# Designing a minibinder against a helix-turn-helix transcriptional regulator

A methionine sits in a loop of the target, a helix-turn-helix transcriptional regulator, just before a helix begins. Our starting design, an 88-residue minibinder, rests its first and third helices against this flexible, nonpolar side chain.

Target: MSFRRRPVFMIGIAAELIGVHPQTLRMYEQKGLLKPRKSIKNTRLYSQEDIELGQQIQYLTQELGLNLAGVKKILELEKKVAKLEEENRKLAAELKTRETEYRRGIMEVHRSYKRELVVVPRAELARHSRREASRKKTGSTDVISGDGKEDTQES

Starting binder: SFEDFLSDEGRYRYRDIRDAMDELLEYLREVSDRRRARRIRRRIRELARMLREAIGRGNPSREILRAEYEIARLYMEIGRAVDEAAAQ

Structure prediction before any mutation:
């Protein structure tokens, strides 16, 4: 458990850190805006994350003049934004991974193509052009060798 | 009774402090460092004495807040000791 999530602050200290009266924190809990953990002895303990949330609620009410319903809506929207940002980050990472895989595949095809050109030298083409009216393969192929690759599309 | 010297809010906070001290003493059994455990137990006893004296004088608000601060430090200290042992 990270230190930020460890519930260690009792209501008096939490109230001081947030800048409200202890009864205000009890009201936040009653309204579902703040959910401090209860210890084994049923003692209400606040974490650093709870303090920061309480400070945010205090700011939204005091500086922006929101009622608690408005605060609740803002907190819900912030959770949605954070979730969408996380999803965006994961998609961006996946796109980067797929680009790397695609580039590796392109480089492999290009390397195979160069190997095939080396197999058909110009001198051989000259002999072959006497037969080229007969249109003959010289071992080059679009498969790009490897036996045609062991890529066995097994069907 | 002893708690009659407290406002309603003070009574709730005192009861929570008392329960937290009992819980800390239970967790202290899991602290293998005998010297650290003895030091923490002394701090808890001193805290309990400070509160009893302040409530008896009839103006305990500052001491209640100090006790809550000290309890947070004790939870953090014991939590670190447990985390350190788990990381071995």
């Amino acid at each position: 458990m990270s230190f930020r999530r460890r519930p260690v602050f009792m209501i008096g200290i939490a109230a001081e850190l947030i800048g409200v009266h202890p009864q205000t924190l009890r009201m936040y809990e009653q309204k579902g805006l703040l959910k401090p953990r209860k210890s084994i002895k049923n003692t209400r303990l606040y974490s650093q994350e709870d303090i920061e949330l309480g400070q945010q609620i205090q700011y939204l009410t005091q500086e922006l003049g929101l009622n608690l319903a408005g605060v609740k809506k803002i907190l819900e929207l912030e959770k949605k934004v954070a979730k969408l940002e996380e999803e965006n980050r994961k998609l961006a990472a996946e796109l980067k991974t797929r680009e790397t895989e695609y580039r590796r595949g392109i480089m492999e095809v290009h390397r195979s193509y160069k190997r095939e050109l080396v197999v058909v030298p110009r001198a051989e083409l000259a002999r072959h052009s006497r037969r080229e009216a007969s249109r003959k393969k010289t071992g080059s192929t679009d498969v790009i060798s490897g036996d045609g690759k062991e890529d066995t599309q097994e069907s | 009774s002893f708690e009659d010297f407290l406002s309603d809010e003070g009574r709730y906070r005192y009861r929570d402090i008392r329960d937290a001290m009992d819980e800390l003493l239970e967790y202290l059994r899991e602290v293998s460092d005998r010297r650290r455990a003895r030091r923490i137990r002394r701090r808890i006893r001193e805290l309990a004495r400070m509160l009893r004296e302040a409530i008896g004088r009839g103006n305990p608000s500052r001491e209640i807040l100090r006790a809550e601060y000290e309890i947070a430090r004790l939870y953090m200290e014991i939590g670190r000791a447990v985390d350190e042992a788990a990381a071995q």

All structures and effects on binding are computed, not measured, and reflect how a structure prediction model judges the interface. Each round mutates the parent sequence, the best design so far. Target residues are labelled as such; all others belong to the binder.

## Round 1: D19W/A20F

Two aromatic rings enter helix 1, where D19 lies against target K41 and A20 against that methionine, target M10. What D19W/A20F does to predicted binding is weaken it greatly.

The binder can no longer be placed reliably. Crowding is a plausible cause, though either ring could be responsible.

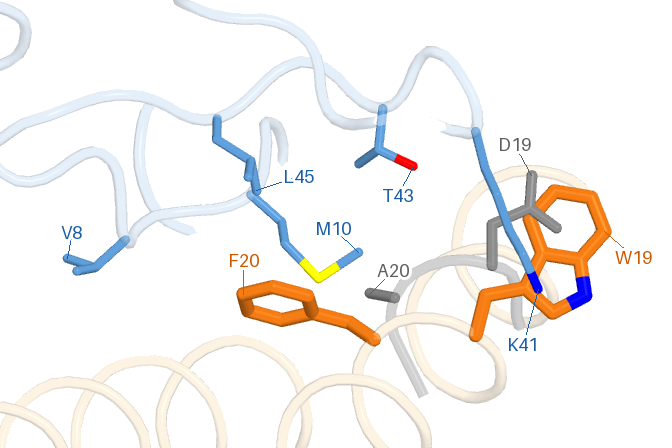
D19W/A20F near target M10, K41 and T43, with old side chains gray, new ones orange and target residues blue. The close-ups each come from a single predicted structure, whose polar contacts are dashed; some don't hold up in repeat predictions, and the text doesn't count them.

## Round 2: L65D/E68H

On helix 3, L65 covers target G12, I13 and E16, while E68 touches target M10 and I13 and hydrogen-bonds to the backbone of target G12. The modelled interaction between the target and the L65D/E68H variant suffers badly.

No dependable pose emerges. Aspartate may repel target E16, and histidine may miss the backbone bond.

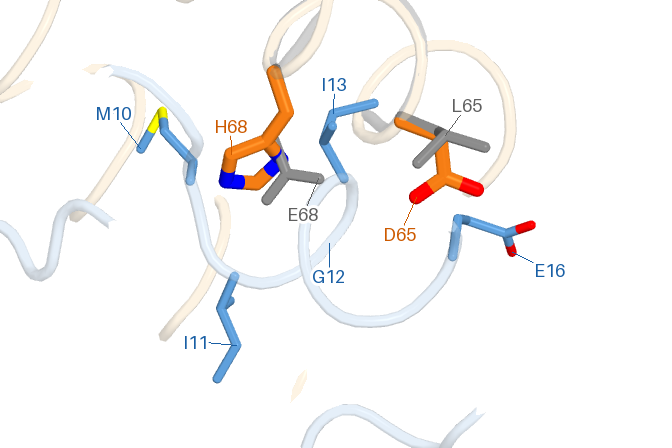
L65D/E68H laid onto the earlier pose, beside target M10, G12, I13 and E16.

## Round 3: D22P/E26R

In helix 1, D22 grazes target K41, and E26 forms a salt bridge with it. With D22P/E26R in place, the binder is predicted to roughly match the parent sequence, which we keep.

P22 has no lasting contact, and R26 leans on target I40. Elsewhere, R13 gains a salt bridge to target E16 as E9 loses its bridge to target R26, so gains and losses may cancel.

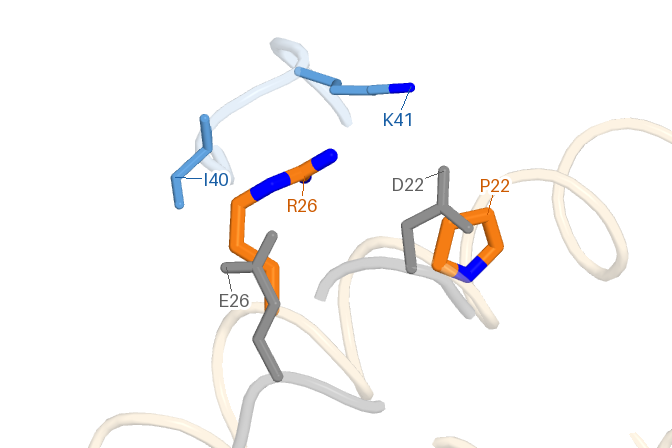
D22P/E26R beside target I40 and K41.

## Round 4: A20V

A20, on helix 1, offers target M10 just a methyl group. After A20V, the binder is expected to gain affinity over the parent sequence, and the mutation is carried forward.

V20 reaches target T43 as well as M10. E23 adds a salt bridge to target R37 and E68 a backbone hydrogen bond to target I13, although E9 and R13 lose contacts. Valine probably fills a modest space that phenylalanine may overfill.

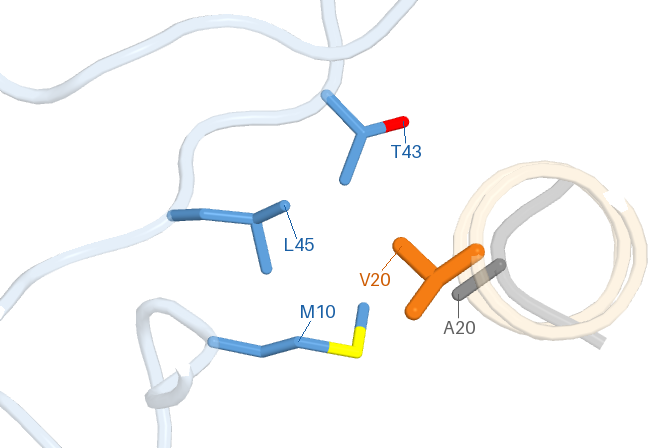
A20V among target M10, T43 and L45.

## Round 5: E23I/E68L

E23, on helix 1, pairs with target R37 and touches target S39. E68, on helix 3, bonds to the backbone of target G12 and I13. What E23I/E68L does to computed binding is weaken it.

The pose shifts, leaving I23 only brushing the target. L68 still touches target M10 and I13, but its side chain cannot hydrogen-bond. Losing polar contacts at either position could explain the decline.

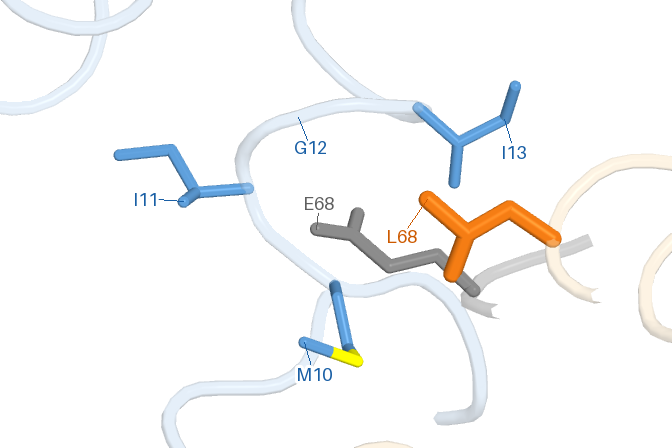
E68L beside target M10, I11, G12 and I13.

## Round 6: E68L/Y69W

Leucine again replaces the backbone-bonding E68, while its helix 3 neighbor Y69, which rests on target I13, becomes tryptophan. The predicted interaction with the target suffers severely.

The model settles on no convincing arrangement. A larger ring apparently cannot make up for the missing carboxylate, and may add strain of its own.

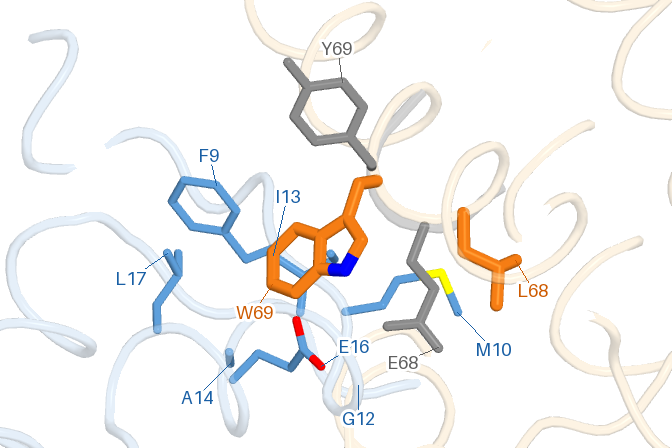
E68L/Y69W laid onto the earlier pose, near target M10, G12, I13 and E16.

## Round 7: Y27L/M50E

Y27, on helix 1, now only skims target R6, and M50, on helix 2, has no stable target contact. With Y27L/M50E in place, the binder outperforms the parent sequence in the prediction and replaces it.

Neither new side chain engages the target steadily, though the salt bridge from E9 to target R26 returns. Contacts at the mutated positions do not explain the gain, and neither mutation can be credited alone.

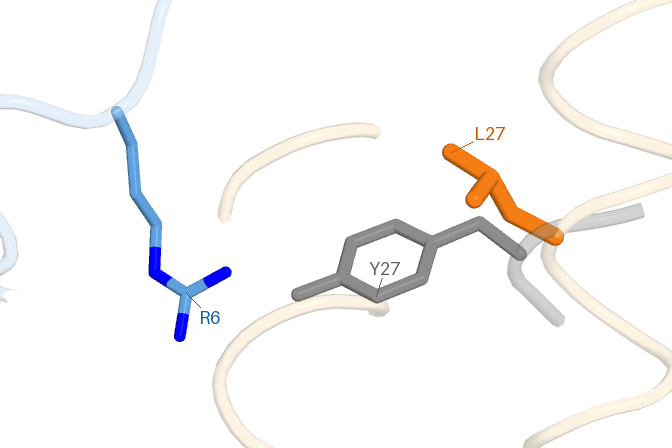
Y27L near target R6.

## Round 8: R45D

This mutation reverses a charge on helix 2, where R45 has no regular partner on the target. After R45D, the binder shows about the same predicted affinity as the parent sequence, which stays.

D45 also remains clear of the target, which probably explains the tolerance.

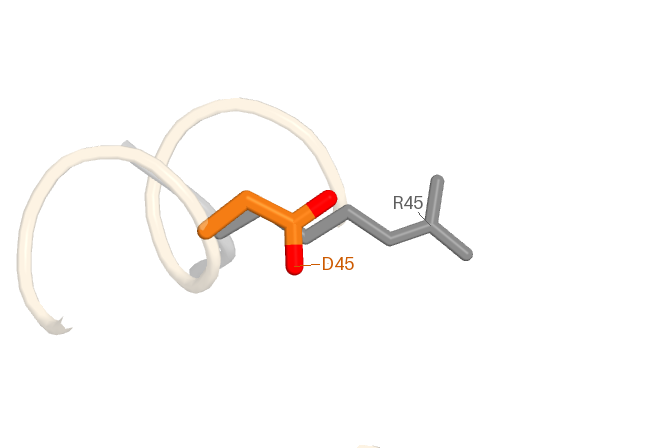
R45D, with no target residue close enough to draw.

## Round 9: L65R/G79L

On helix 3, L65 lies across target G12, I13 and E16, while G79 scarcely reaches target R6. What L65R/G79L does to modelled binding is weaken it.

R65 forms a salt bridge with target E16 but leaves target G12 and I13, and L79 meets target R6. E9 loses its salt bridge and D16 its hydrogen bond to target T43. The new ion pair may be a poor trade for leucine's packing, though L79 could share the blame.

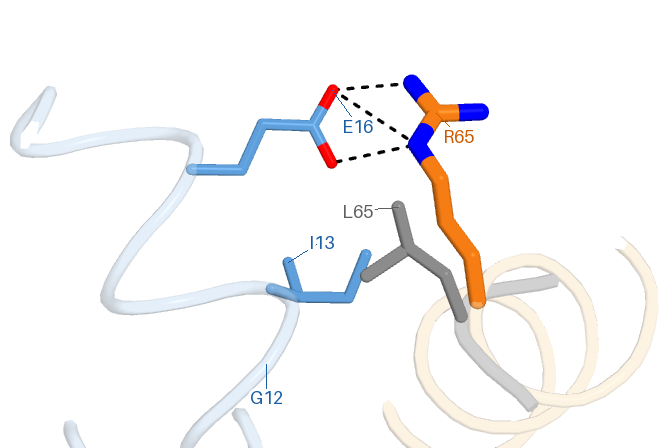
L65R beside target G12, I13 and E16.

## Round 10: D16R/E23Q

Two acids leave helix 1. D16 hydrogen-bonds to target T43, while E23 engages target R37, S39 and the I40 backbone. The computed interaction between the target and this variant suffers.

The binder adopts a different pose: R16 bonds to the backbone of target V8 and lies against target M10 and L45, while Q23 touches target R6. The acids probably help align helix 1 with this basic stretch of the target.

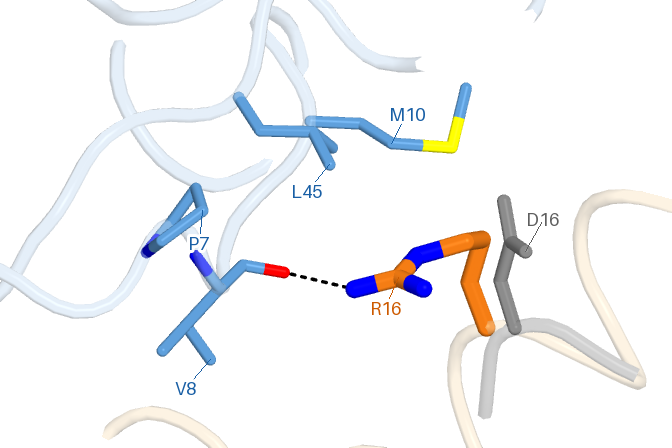
D16R near target P7, V8, M10 and L45, with the old binder laid onto the new pose.

## Round 11: E68D

E68, on helix 3, touches target M10 and bonds to the backbone of target G12 and I13. Aspartate keeps its charge but is one methylene shorter. With E68D in place, the binder is predicted to underperform the parent sequence by a wide margin.

No reliable pose remains, so charge alone appears insufficient. Backbone NH groups at the start of a helix lack partners within that helix, and glutamate probably has the reach to cap those of the target.

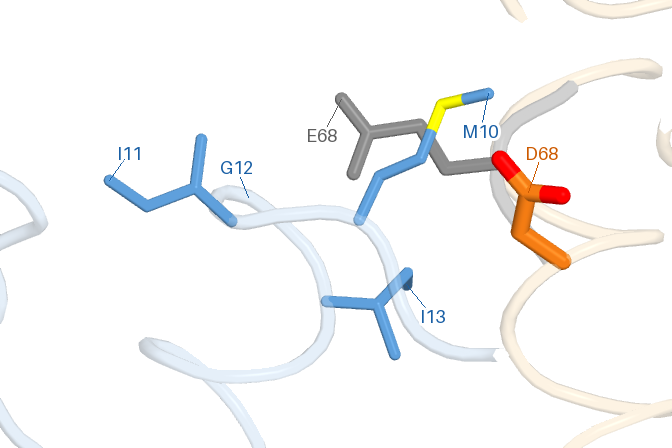
E68D beside target M10, I11, G12 and I13.

## Round 12: D16E/Y75L

D16, on helix 1, hydrogen-bonds to target T43, and Y75, on helix 3, contacts target V8 and L45. After D16E/Y75L, the binder shows a predicted gain in affinity and becomes the parent sequence.

E16 touches target T43 without the hydrogen bond, and L75 retains target V8. E23 exchanges its bridge to target R37 for hydrogen bonds to target S39 and the K41 backbone, plus packing against target I40. Helix 1 may sit better, but we cannot tell which mutation is responsible.

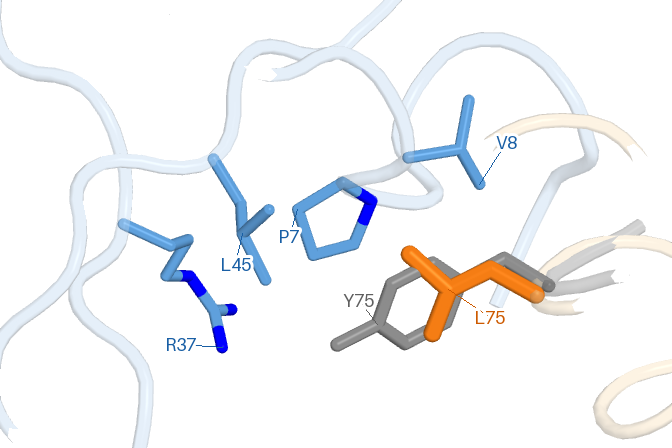
Y75L among target P7, V8, R37 and L45.

## Round 13: E68M/M76Q

On helix 3, E68 holds the backbone of target G12 and I13, and M76 rests on target V8. What E68M/M76Q does to predicted binding is weaken it sharply.

The binder's placement becomes uncertain. Methionine offers length without a carboxylate, which fits the capping explanation, although polar Q76 may also suit target V8 poorly.

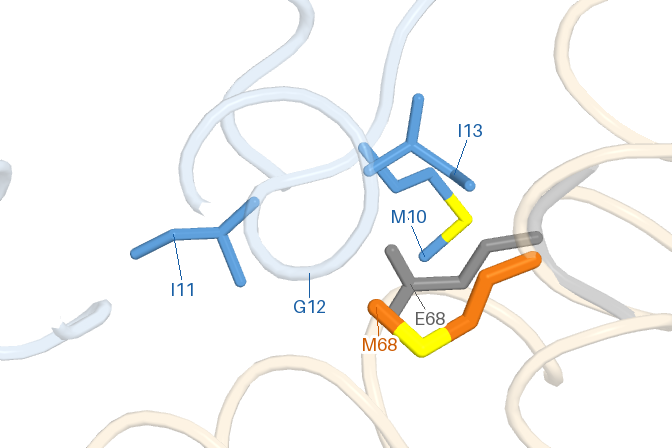
E68M laid onto the earlier pose, beside target M10, I11, G12 and I13.

## Round 14: G58N

G58 occupies a binder loop and makes no sustained target contact. The modelled interaction between the target and the G58N variant is essentially unaffected, and we keep the parent sequence.

N58 likewise stays off the interface, the likely reason it matters little. E23 loses its packing against target I40 at no evident cost.

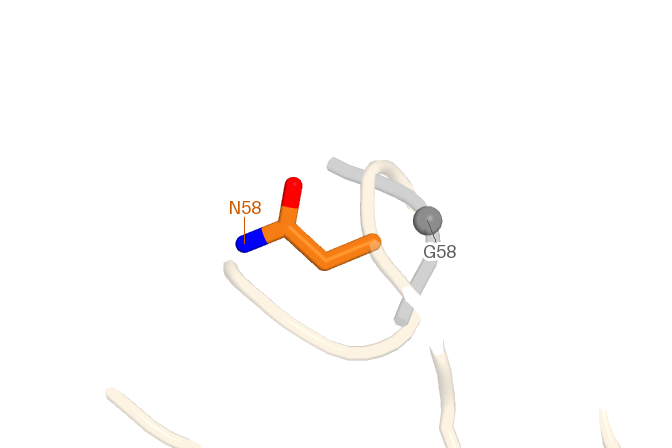
G58N, with no target residue near enough to show.

## Round 15: R13K

R13, on helix 1, lies against target I11, and lysine preserves its positive charge. With R13K in place, the binder falls far below the parent sequence in the prediction.

K13 finds no steady partner, and E9 loses its bridge to target R26. Y69 also leaves target I13, which E68 now packs against. Arginine's longer side chain and flat guanidinium group may supply packing that lysine cannot.

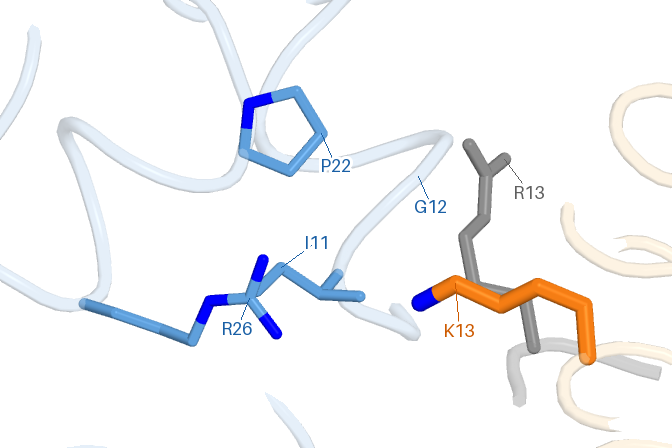
R13K near target I11, G12, P22 and R26.

## What the target wants

The best design comes from round 12. It carries D16E/A20V/Y27L/M50E/Y75L and is predicted to bind far better than the start, with a confidently modelled interface.

Final binder: SFEDFLSDEGRYRYREIRDVMDELLELLREVSDRRRARRIRRRIRELARELREAIGRGNPSREILRAEYEIARLLMEIGRAVDEAAAQ

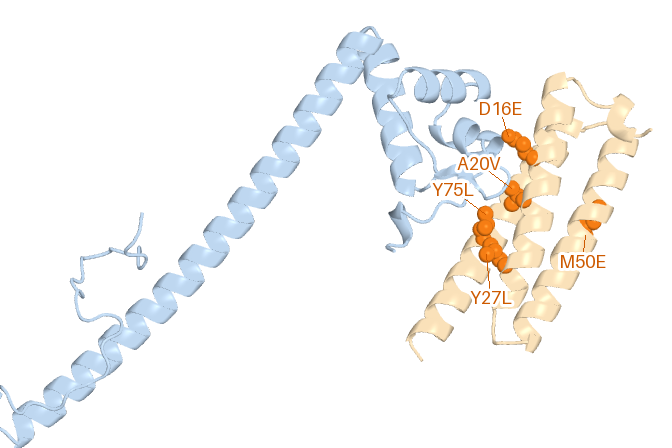
The final complex, with the target pale blue, the binder pale orange and side chains that differ from the start as orange spheres.

The predictions favor a nonpolar center: I17, V20 and I71 around target M10, L65 and Y69 on target I13, A72 on target F9, and L75 and M76 on target V8. Acids border it, with E9, D22 and D83 pairing with target R26, K41 and R6 respectively, E16 touching target T43, and E23 bonding to target S39 and the K41 backbone.

Single mutations give the clearest preferences: glutamate at 68 to reach the backbone of target G12 and I13, arginine at 13 against target I11, and valine over alanine at 20. Paired mutations argue more tentatively against large aromatics at 19 and 20, charge at 65, and removing the acids at 16 and 23. Above all, the predictions warn against treating same-charge swaps at 13 and 68 as safe, since length and shape appear to matter there.